User: The target is the S1 motif domain of exoribonuclease 2 from Baumannia cicadellinicola subsp. Homalodisca coagulata.

Target sequence: HIRYSAEIIDIYRNGMRIRLLDNGAIAFIPALLIHNIRDELICNQDIGIVQIQGKERYRQGDTIEVYIKEVHIDNRSIIAKIV

Starting minibinder: SKERIVNFIMDALADSFGDPEKTLKLVEKELKKAKEEEEREIAKEAIKRIKEIKGSPEEFVVTMSRFGMEVLEQ

Here is the predicted structure of the unmutated complex.
Amino acid sequence: HIRYSAEIIDIYRNGMRIRLLDNGAIAFIPALLIHNIRDELICNQDIGIVQIQGKERYRQGDTIEVYIKEVHIDNRSIIAKIV
Amino acid sequence: SKERIVNFIMDALADSFGDPEKTLKLVEKELKKAKEEEEREIAKEAIKRIKEIKGSPEEFVVTMSRFGMEVLEQ
């Protein structure tokens, strides 16, 4: 799998919006692909952080590595997962 | 608005932990409440897609997330 560097630009209750650093493309990481235990994951949109087991794990503005799960070329929709 | 119904669908995916039947029930309930024609049409299409998708919870979540992003990009 090819790894891409990305900046977290928005935190939503249902996932994260990111920007790939190499080309500026916008992608989305669904919450289930961040952490697979629902009760342990809190995506706090108001302060822009993701907590796992009560501890901050990701923050708006962070650079992360992702790989691409799906690309829909006609609509330019990209789904990604954190490495 | 389309943003509202897409966000509802995406929240349902997250709340359901990728379970298609739980997601379907939530979206069906929202369709009954939705008054805007655009929202109703998006919810109906989502319901159709949920019923058609086979695979793991991850595959389901990826597919439905793509659907939501496609709707917003239009």
């Amino acid at each position: 799998h090819i790894r891409y560097s990305a900046e977290i630009i928005d935190i939503y209750r249902n996932g994260m919006r990111i920007r790939l650093l190499d080309n500026g493309a916008i992608a989305f990481i669904p919450a289930l692909l961040i952490h697979n235990i629902r009760d342990e994951l809190i995506c706090n949109q108001d302060i822009g952080i993701v907590q796992i087991q009560g501890k901050e794990r990701y923050r708006q503005g962070d650079t992360i590595e992702v790989y691409i799960k799906e690309v829909h070329i006609d609509n330019r929709s990209i789904i990604a997962k954190i490495v | 608005s389309k943003e509202r119904i897409v966000n509802f669908i995406m929240d349902a995916l997250a709340d359901s932990f990728g379970d298609p039947e739980k997601t379907l029930k939530l979206v069906e309930k929202e369709l009954k409440k939705a008054k805007e024609e655009e929202e109703r049409e998006i919810a109906k299409e989502a319901i159709k897609r949920i019923k058609e998708i086979k695979g793991s919870p991850e595959e389901f979540v990826v597919t439905m997330s793509r659907f939501g992003m496609e709707v917003l990009e239009q």

Every structure and every shift in binding discussed here is a prediction rather than a measurement.

With the starting binder as the template, what does Phe17Gly do?

Reply: Predicted binding is greatly improved. Phe17, in a binder loop, lies against the target's Leu32, Asn36, Ile37 and Arg38, whereas glycine only grazes Leu32. Losing contacts does not explain a gain, though the phenyl ring may fit this spot awkwardly, or glycine may let the loop relax. The variant becomes the template.

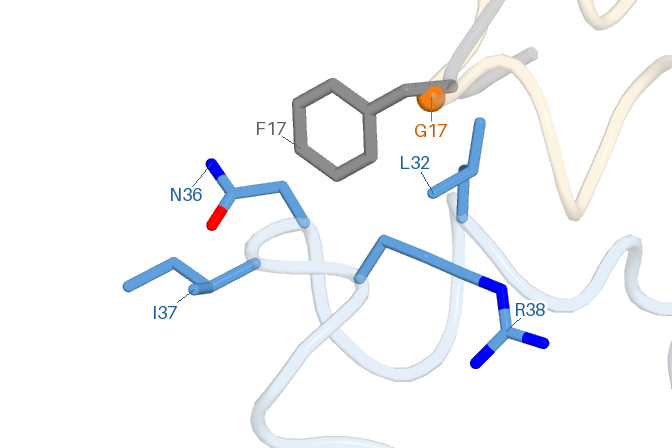
Phe17Gly beside target Leu32, Asn36, Ile37 and Arg38, with the old side chain in gray, the new residue in orange and target residues in blue. Here and below, any dashes link polar atoms that lie close in one sampled model; the text goes by what most predictions agree on, which may be fewer bonds.

User: What about Ser16Thr/Glu73Asn?

Reply: This pair is predicted to bind better. In binder helix 1, Ser16 has no steady target contact, and threonine just brushes the target's Arg38. In helix 4, Glu73 skims target Arg76 and Ser77, while the shorter, neutral asparagine forms a hydrogen bond with Ser77. That bond may contribute, but neither change is tested alone. Both are carried forward.

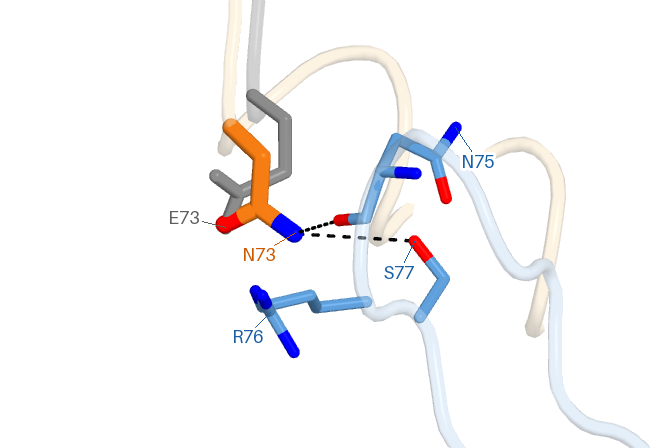
Glu73Asn with target Asn75, Arg76 and Ser77.

User: How does Val62Pro fare?

Reply: It underperforms badly in silico. Val62, in binder helix 4, rests against the target's Lys69, Glu70 and Ile79, and the proline variant cannot be placed reliably on the target. Proline lacks the backbone NH needed for helical hydrogen bonding, so it probably distorts this binding helix. Valine stays.

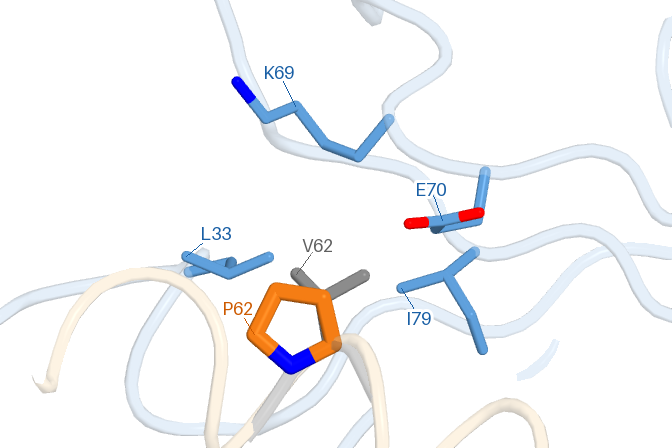
Val62Pro overlaid on the template's pose, with target Leu33, Lys69, Glu70 and Ile79.

User: And Glu58Tyr?

Reply: Predicted binding is sharply reduced. Glu58, also in binder helix 4, touches target Leu33 and forms salt bridges with Lys69 and Lys81. No dependable binding arrangement emerges with tyrosine. A bulky, neutral ring is presumably a poor substitute for a carboxylate beside these lysines, and the template keeps Glu58.

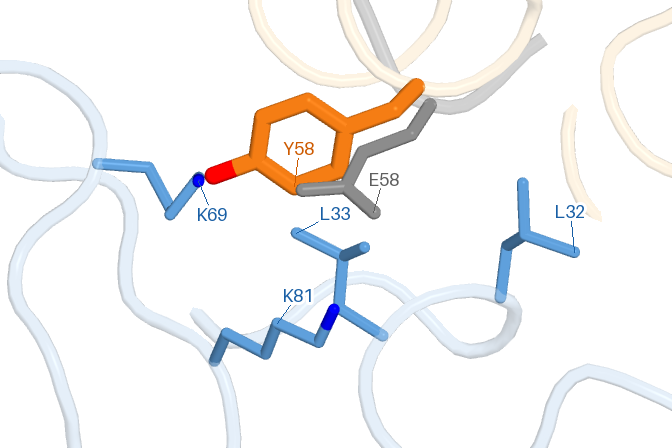
Glu58Tyr overlaid on the template's pose, with target Leu32, Leu33, Lys69 and Lys81.

User: What happens with Asp11Glu/Asp15Glu?

Reply: This step is predicted to destabilize the complex severely. In binder helix 1, Asp11 lies against target Arg13, forms a salt bridge with it and hydrogen-bonds to target Asn14. The binder's Asp15 also pairs with Arg13 and has a backbone hydrogen bond with target Arg38. With the glutamates, the binder's placement becomes uncertain. Charge is preserved but each side chain is one methylene longer, suggesting that reach matters at one or both positions. The aspartates remain.

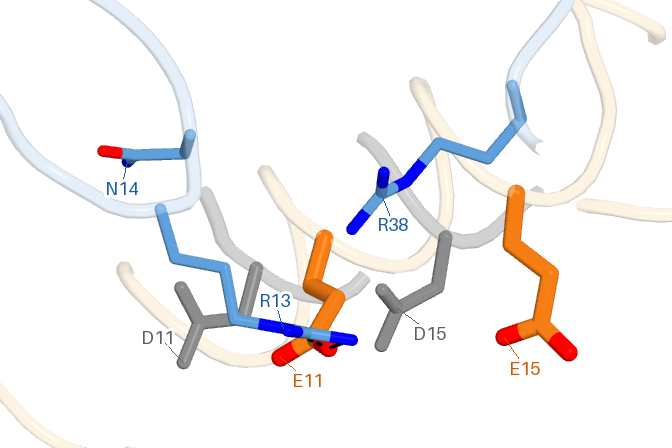
Asp11Glu/Asp15Glu with target Arg13, Asn14 and Arg38.

User: What does Asn7Gly do?

Reply: The variant is predicted to bind far worse. Asn7, in binder helix 1, hydrogen-bonds to the target's Asn14, which glycine hardly reaches. The bond between binder Asn73 and target Ser77 also disappears. Glycine may both remove a polar anchor and loosen the helix, and it is not kept.

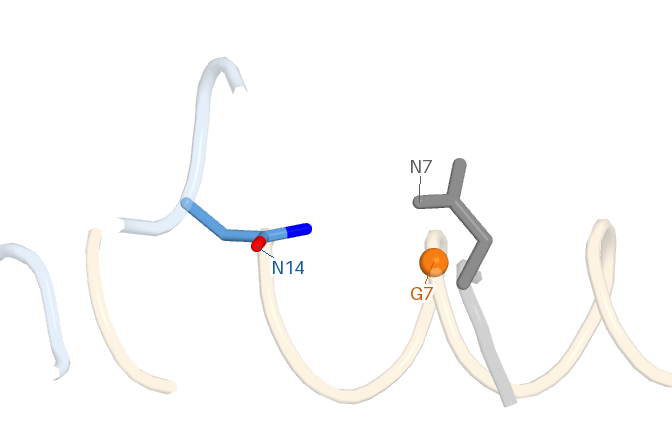
Asn7Gly with target Asn14.

User: How about Asp11Leu?

Reply: Predicted binding is greatly reduced. Leucine branches like aspartate, but can form neither its salt bridge to target Arg13 nor its hydrogen bond to target Asn14, and the variant has no well-defined position on the target. This site appears to need a polar, probably acidic, side chain, so Asp11 stays.

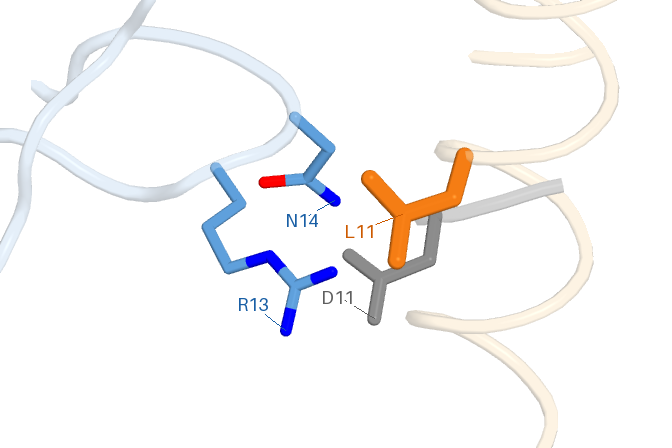
Asp11Leu with target Arg13 and Asn14.

User: What comes of Ala14Gly/Glu58Gln?

Reply: The pair underperforms in silico by a wide margin. Glycine removes the methyl group that binder Ala14, in helix 1, sets against target Asn14. Glutamine removes the charge that binder Glu58 offers target Lys69 and Lys81. The resulting complex is too uncertain for its contacts to be read. Either loss could be responsible, and neither change is adopted.

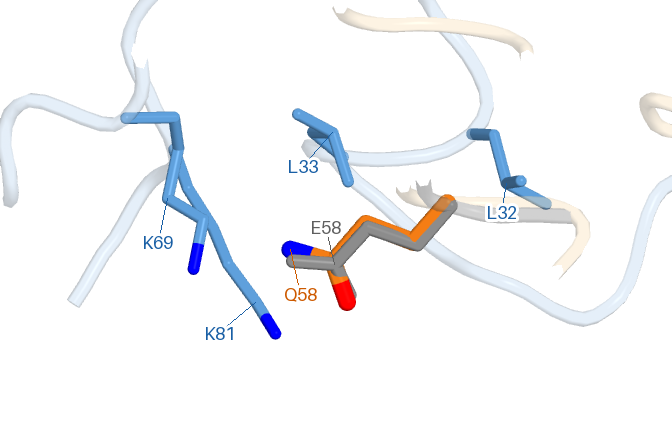
Glu58Gln overlaid on the template's pose, with target Leu32, Leu33, Lys69 and Lys81.

User: And Asp15Lys/Arg66Glu?

Reply: Together they are predicted to destabilize the complex strongly. Binder Asp15 pairs with target Arg13, while Arg66, in binder helix 4, lies along target Glu70 and His72 and forms a salt bridge with that glutamate. The variant gives no reliable binding mode. Both reversals would bring like charges together, so repulsion is plausible, though their effects cannot be separated. The template stands.

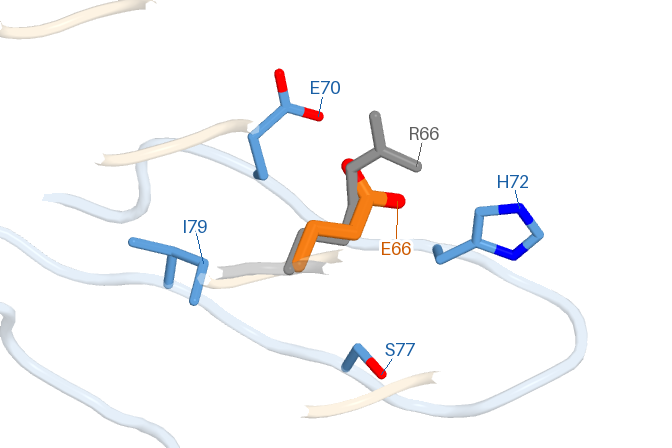
Arg66Glu overlaid on the template's pose, with target Glu70, His72, Ser77 and Ile79.

User: What does Glu70His in the binder do?

Reply: Predicted binding is much reduced. The binder's Glu70, in helix 4, leans on target His72 and has a backbone hydrogen bond with Ser77. Histidine keeps that bond but trades His72 for target Asn75, which it touches and hydrogen-bonds to. Meanwhile, binder Val62 loses target Lys69, and binder Asn73 loses its bond to Ser77. The new interaction seems not to repay these losses, so glutamate is retained.

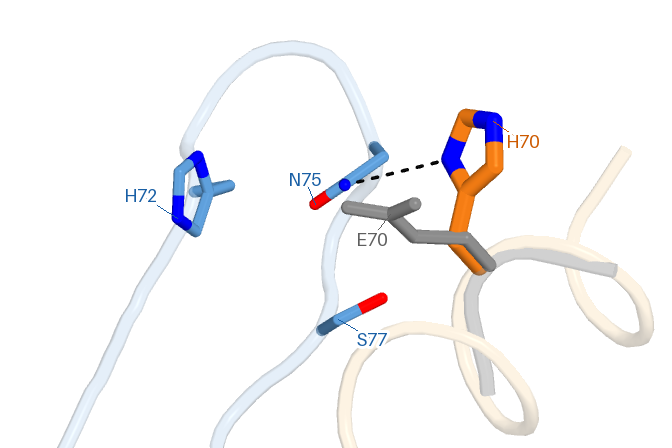
Binder Glu70His with target His72, Asn75 and Ser77.

User: How does Gly17Trp fare?

Reply: It outperforms the template in silico. Glycine in this binder loop only brushes target Leu32 and Arg38, whereas tryptophan settles against Ala31, Leu32, Asn36, Arg38 and Leu41, although binder Val61 loses contact with Leu32. Size alone therefore cannot explain why phenylalanine ranks below glycine. The larger indole reaches Ala31 and Leu41, which may give it a better fit. Trp17 joins the template.

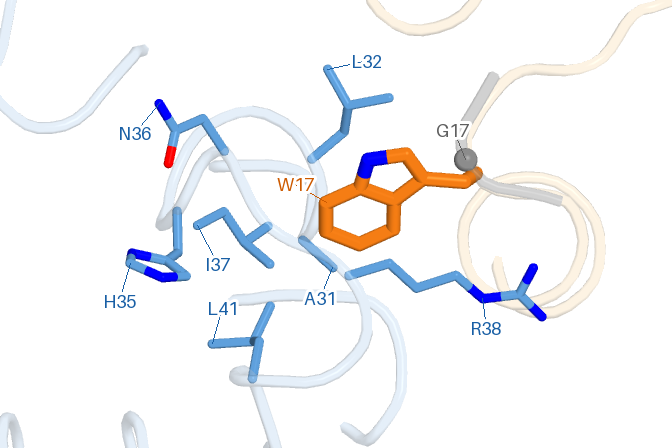
Gly17Trp with target Ala31, Leu32, His35, Asn36, Ile37, Arg38 and Leu41.

User: What about Trp17Leu/Arg66Ala?

Reply: This variant is predicted to bind much worse. Leucine offers less surface than tryptophan to the patch around target Leu32, and alanine cannot reproduce arginine's salt bridge with target Glu70. The binder's position is no longer clearly predicted. Either change or both could account for that, and the template keeps Trp17 and Arg66.

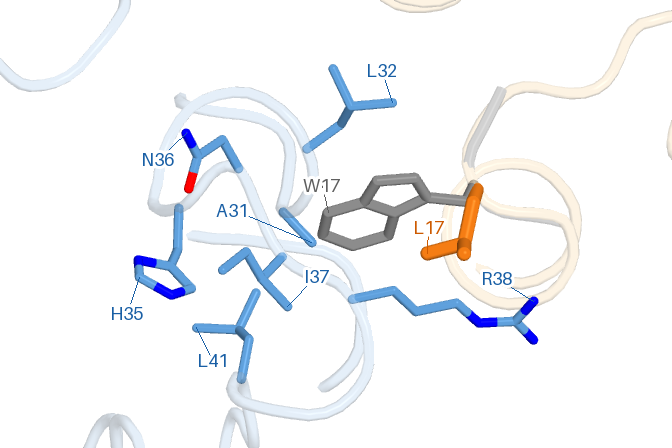
Trp17Leu overlaid on the template's pose, with target residues including Ala31, Leu32, Asn36, Arg38 and Leu41.

User: What is the effect of Asp15Asn?

Reply: Predicted binding is reduced. Asparagine preserves the backbone hydrogen bond with target Arg38 but loses the salt bridge to Arg13, and binder Asp11 no longer nestles against that arginine. Since aspartate and asparagine are nearly the same size, the missing charge is the likely cause. The change is dropped.

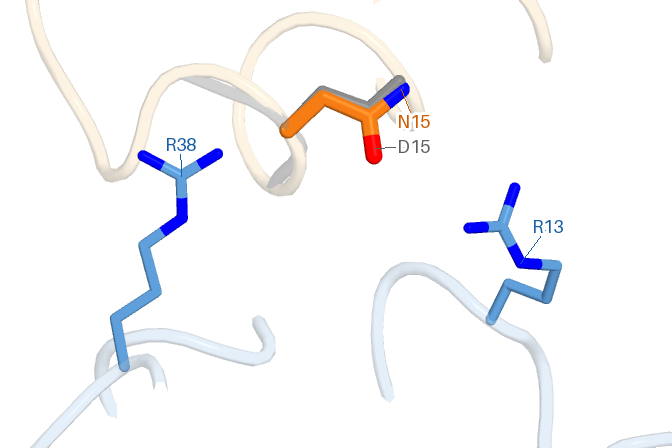
Asp15Asn with target Arg13 and Arg38.

User: And Ala14Asn?

Reply: It is predicted to destabilize the complex greatly. Like alanine, the new binder asparagine touches the target's Asn14, and it adds a hydrogen bond to the backbone of target Arg13. However, the target's Asn14 loses both its hydrogen bond with binder Asn7 and its contact with binder Met10. The larger side chain probably disturbs a closely fitted cluster, so alanine stays.

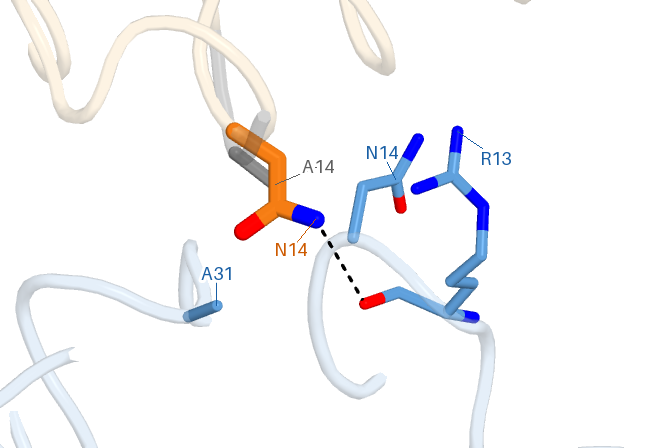
Binder Ala14Asn with target Arg13, Asn14 and Ala31.

User: What does Asp15Tyr do?

Reply: It underperforms the template in silico. As with asparagine, the backbone hydrogen bond with target Arg38 survives and the salt bridge to Arg13 does not. Similar outcomes from such different neutral side chains support a role for the negative charge. Asp15 is kept.

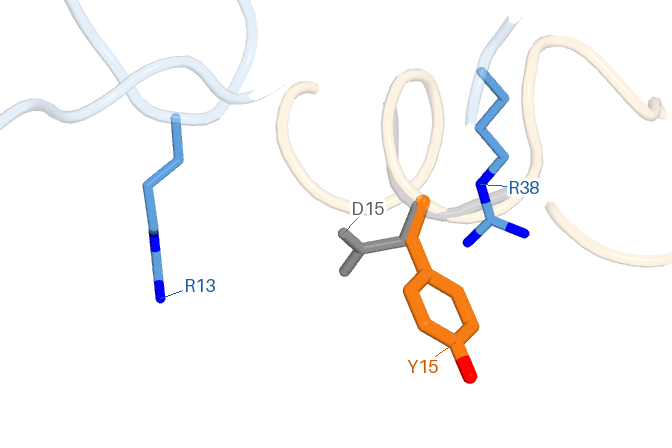
Asp15Tyr with target Arg13 and Arg38.

User: How about Ser65Trp?

Reply: Predicted binding is steeply reduced. Ser65, in binder helix 4, sits against target Ile79, and tryptophan extends that contact to Asn14, Phe28 and Pro30. Yet binder Met10 loses target Phe28, binder Val62 loses target Lys69, and binder Asn73 loses its bond to target Ser77. The ring may act as a wedge that displaces existing contacts. Serine remains.

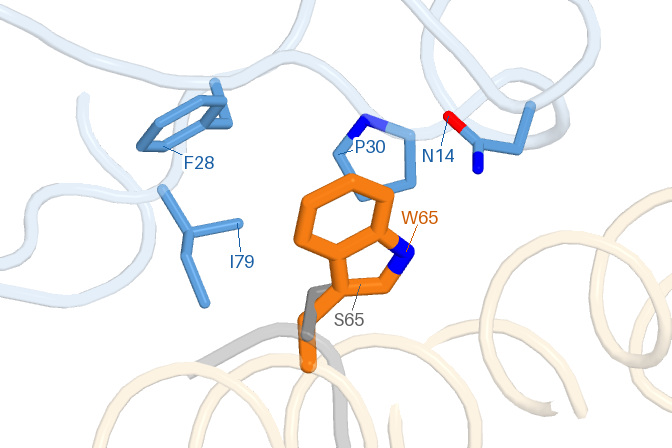
Ser65Trp with target Asn14, Phe28, Pro30 and Ile79.

User: Which design ranks highest, and what does this target want from a binder?

Reply: The best carries Ser16Thr/Phe17Trp/Glu73Asn relative to the start. It is predicted to bind far better than that design, with a confidently modelled interface.

Its sequence: SKERIVNFIMDALADTWGDPEKTLKLVEKELKKAKEEEEREIAKEAIKRIKEIKGSPEEFVVTMSRFGMEVLNQ

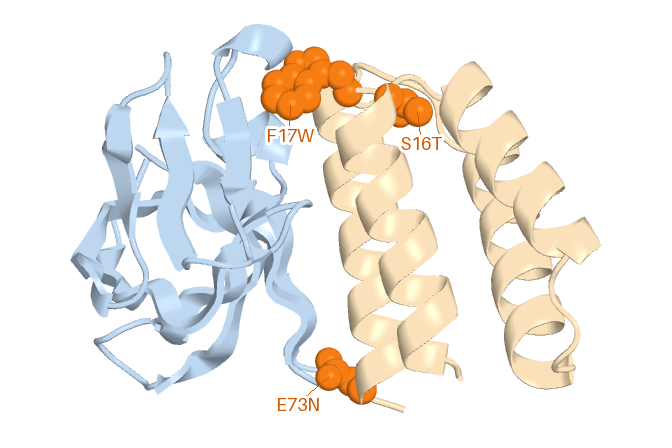
The whole final complex, with the target in pale blue, the binder in pale orange and side chains that differ from the start as orange spheres.

The predictions favor an interface carried by binder helices 1 and 4 and the loop at position 17. In helix 1, they favor Asn7 for hydrogen bonding, the short acids Asp11 and Asp15, and a small Ala14, all gathered around target Arg13 and Asn14. At position 17, tryptophan's broad ring does best against the patch around target Leu32, followed by glycine and then phenylalanine.

In helix 4, they favor an acidic Glu58 facing target Lys69 and Lys81, a helix-compatible Val62 and a small Ser65 against target Ile79, and glutamate over histidine at binder position 70. Binder Arg66 pairs with target Glu70, and binder Asn73 bonds to target Ser77, but their value, like that of Thr16, rests only on paired changes. The binder's Met10, Val61 and Met69 cover target Phe28, Pro30 and Ile79 with nonpolar surface, though no step varies them.

The predictions argue against neutralizing or reversing the paired charges, lengthening both aspartates together, putting glycine at position 7 or proline at 62, and adding bulk at 14 or 65, where new contacts come at the expense of existing ones.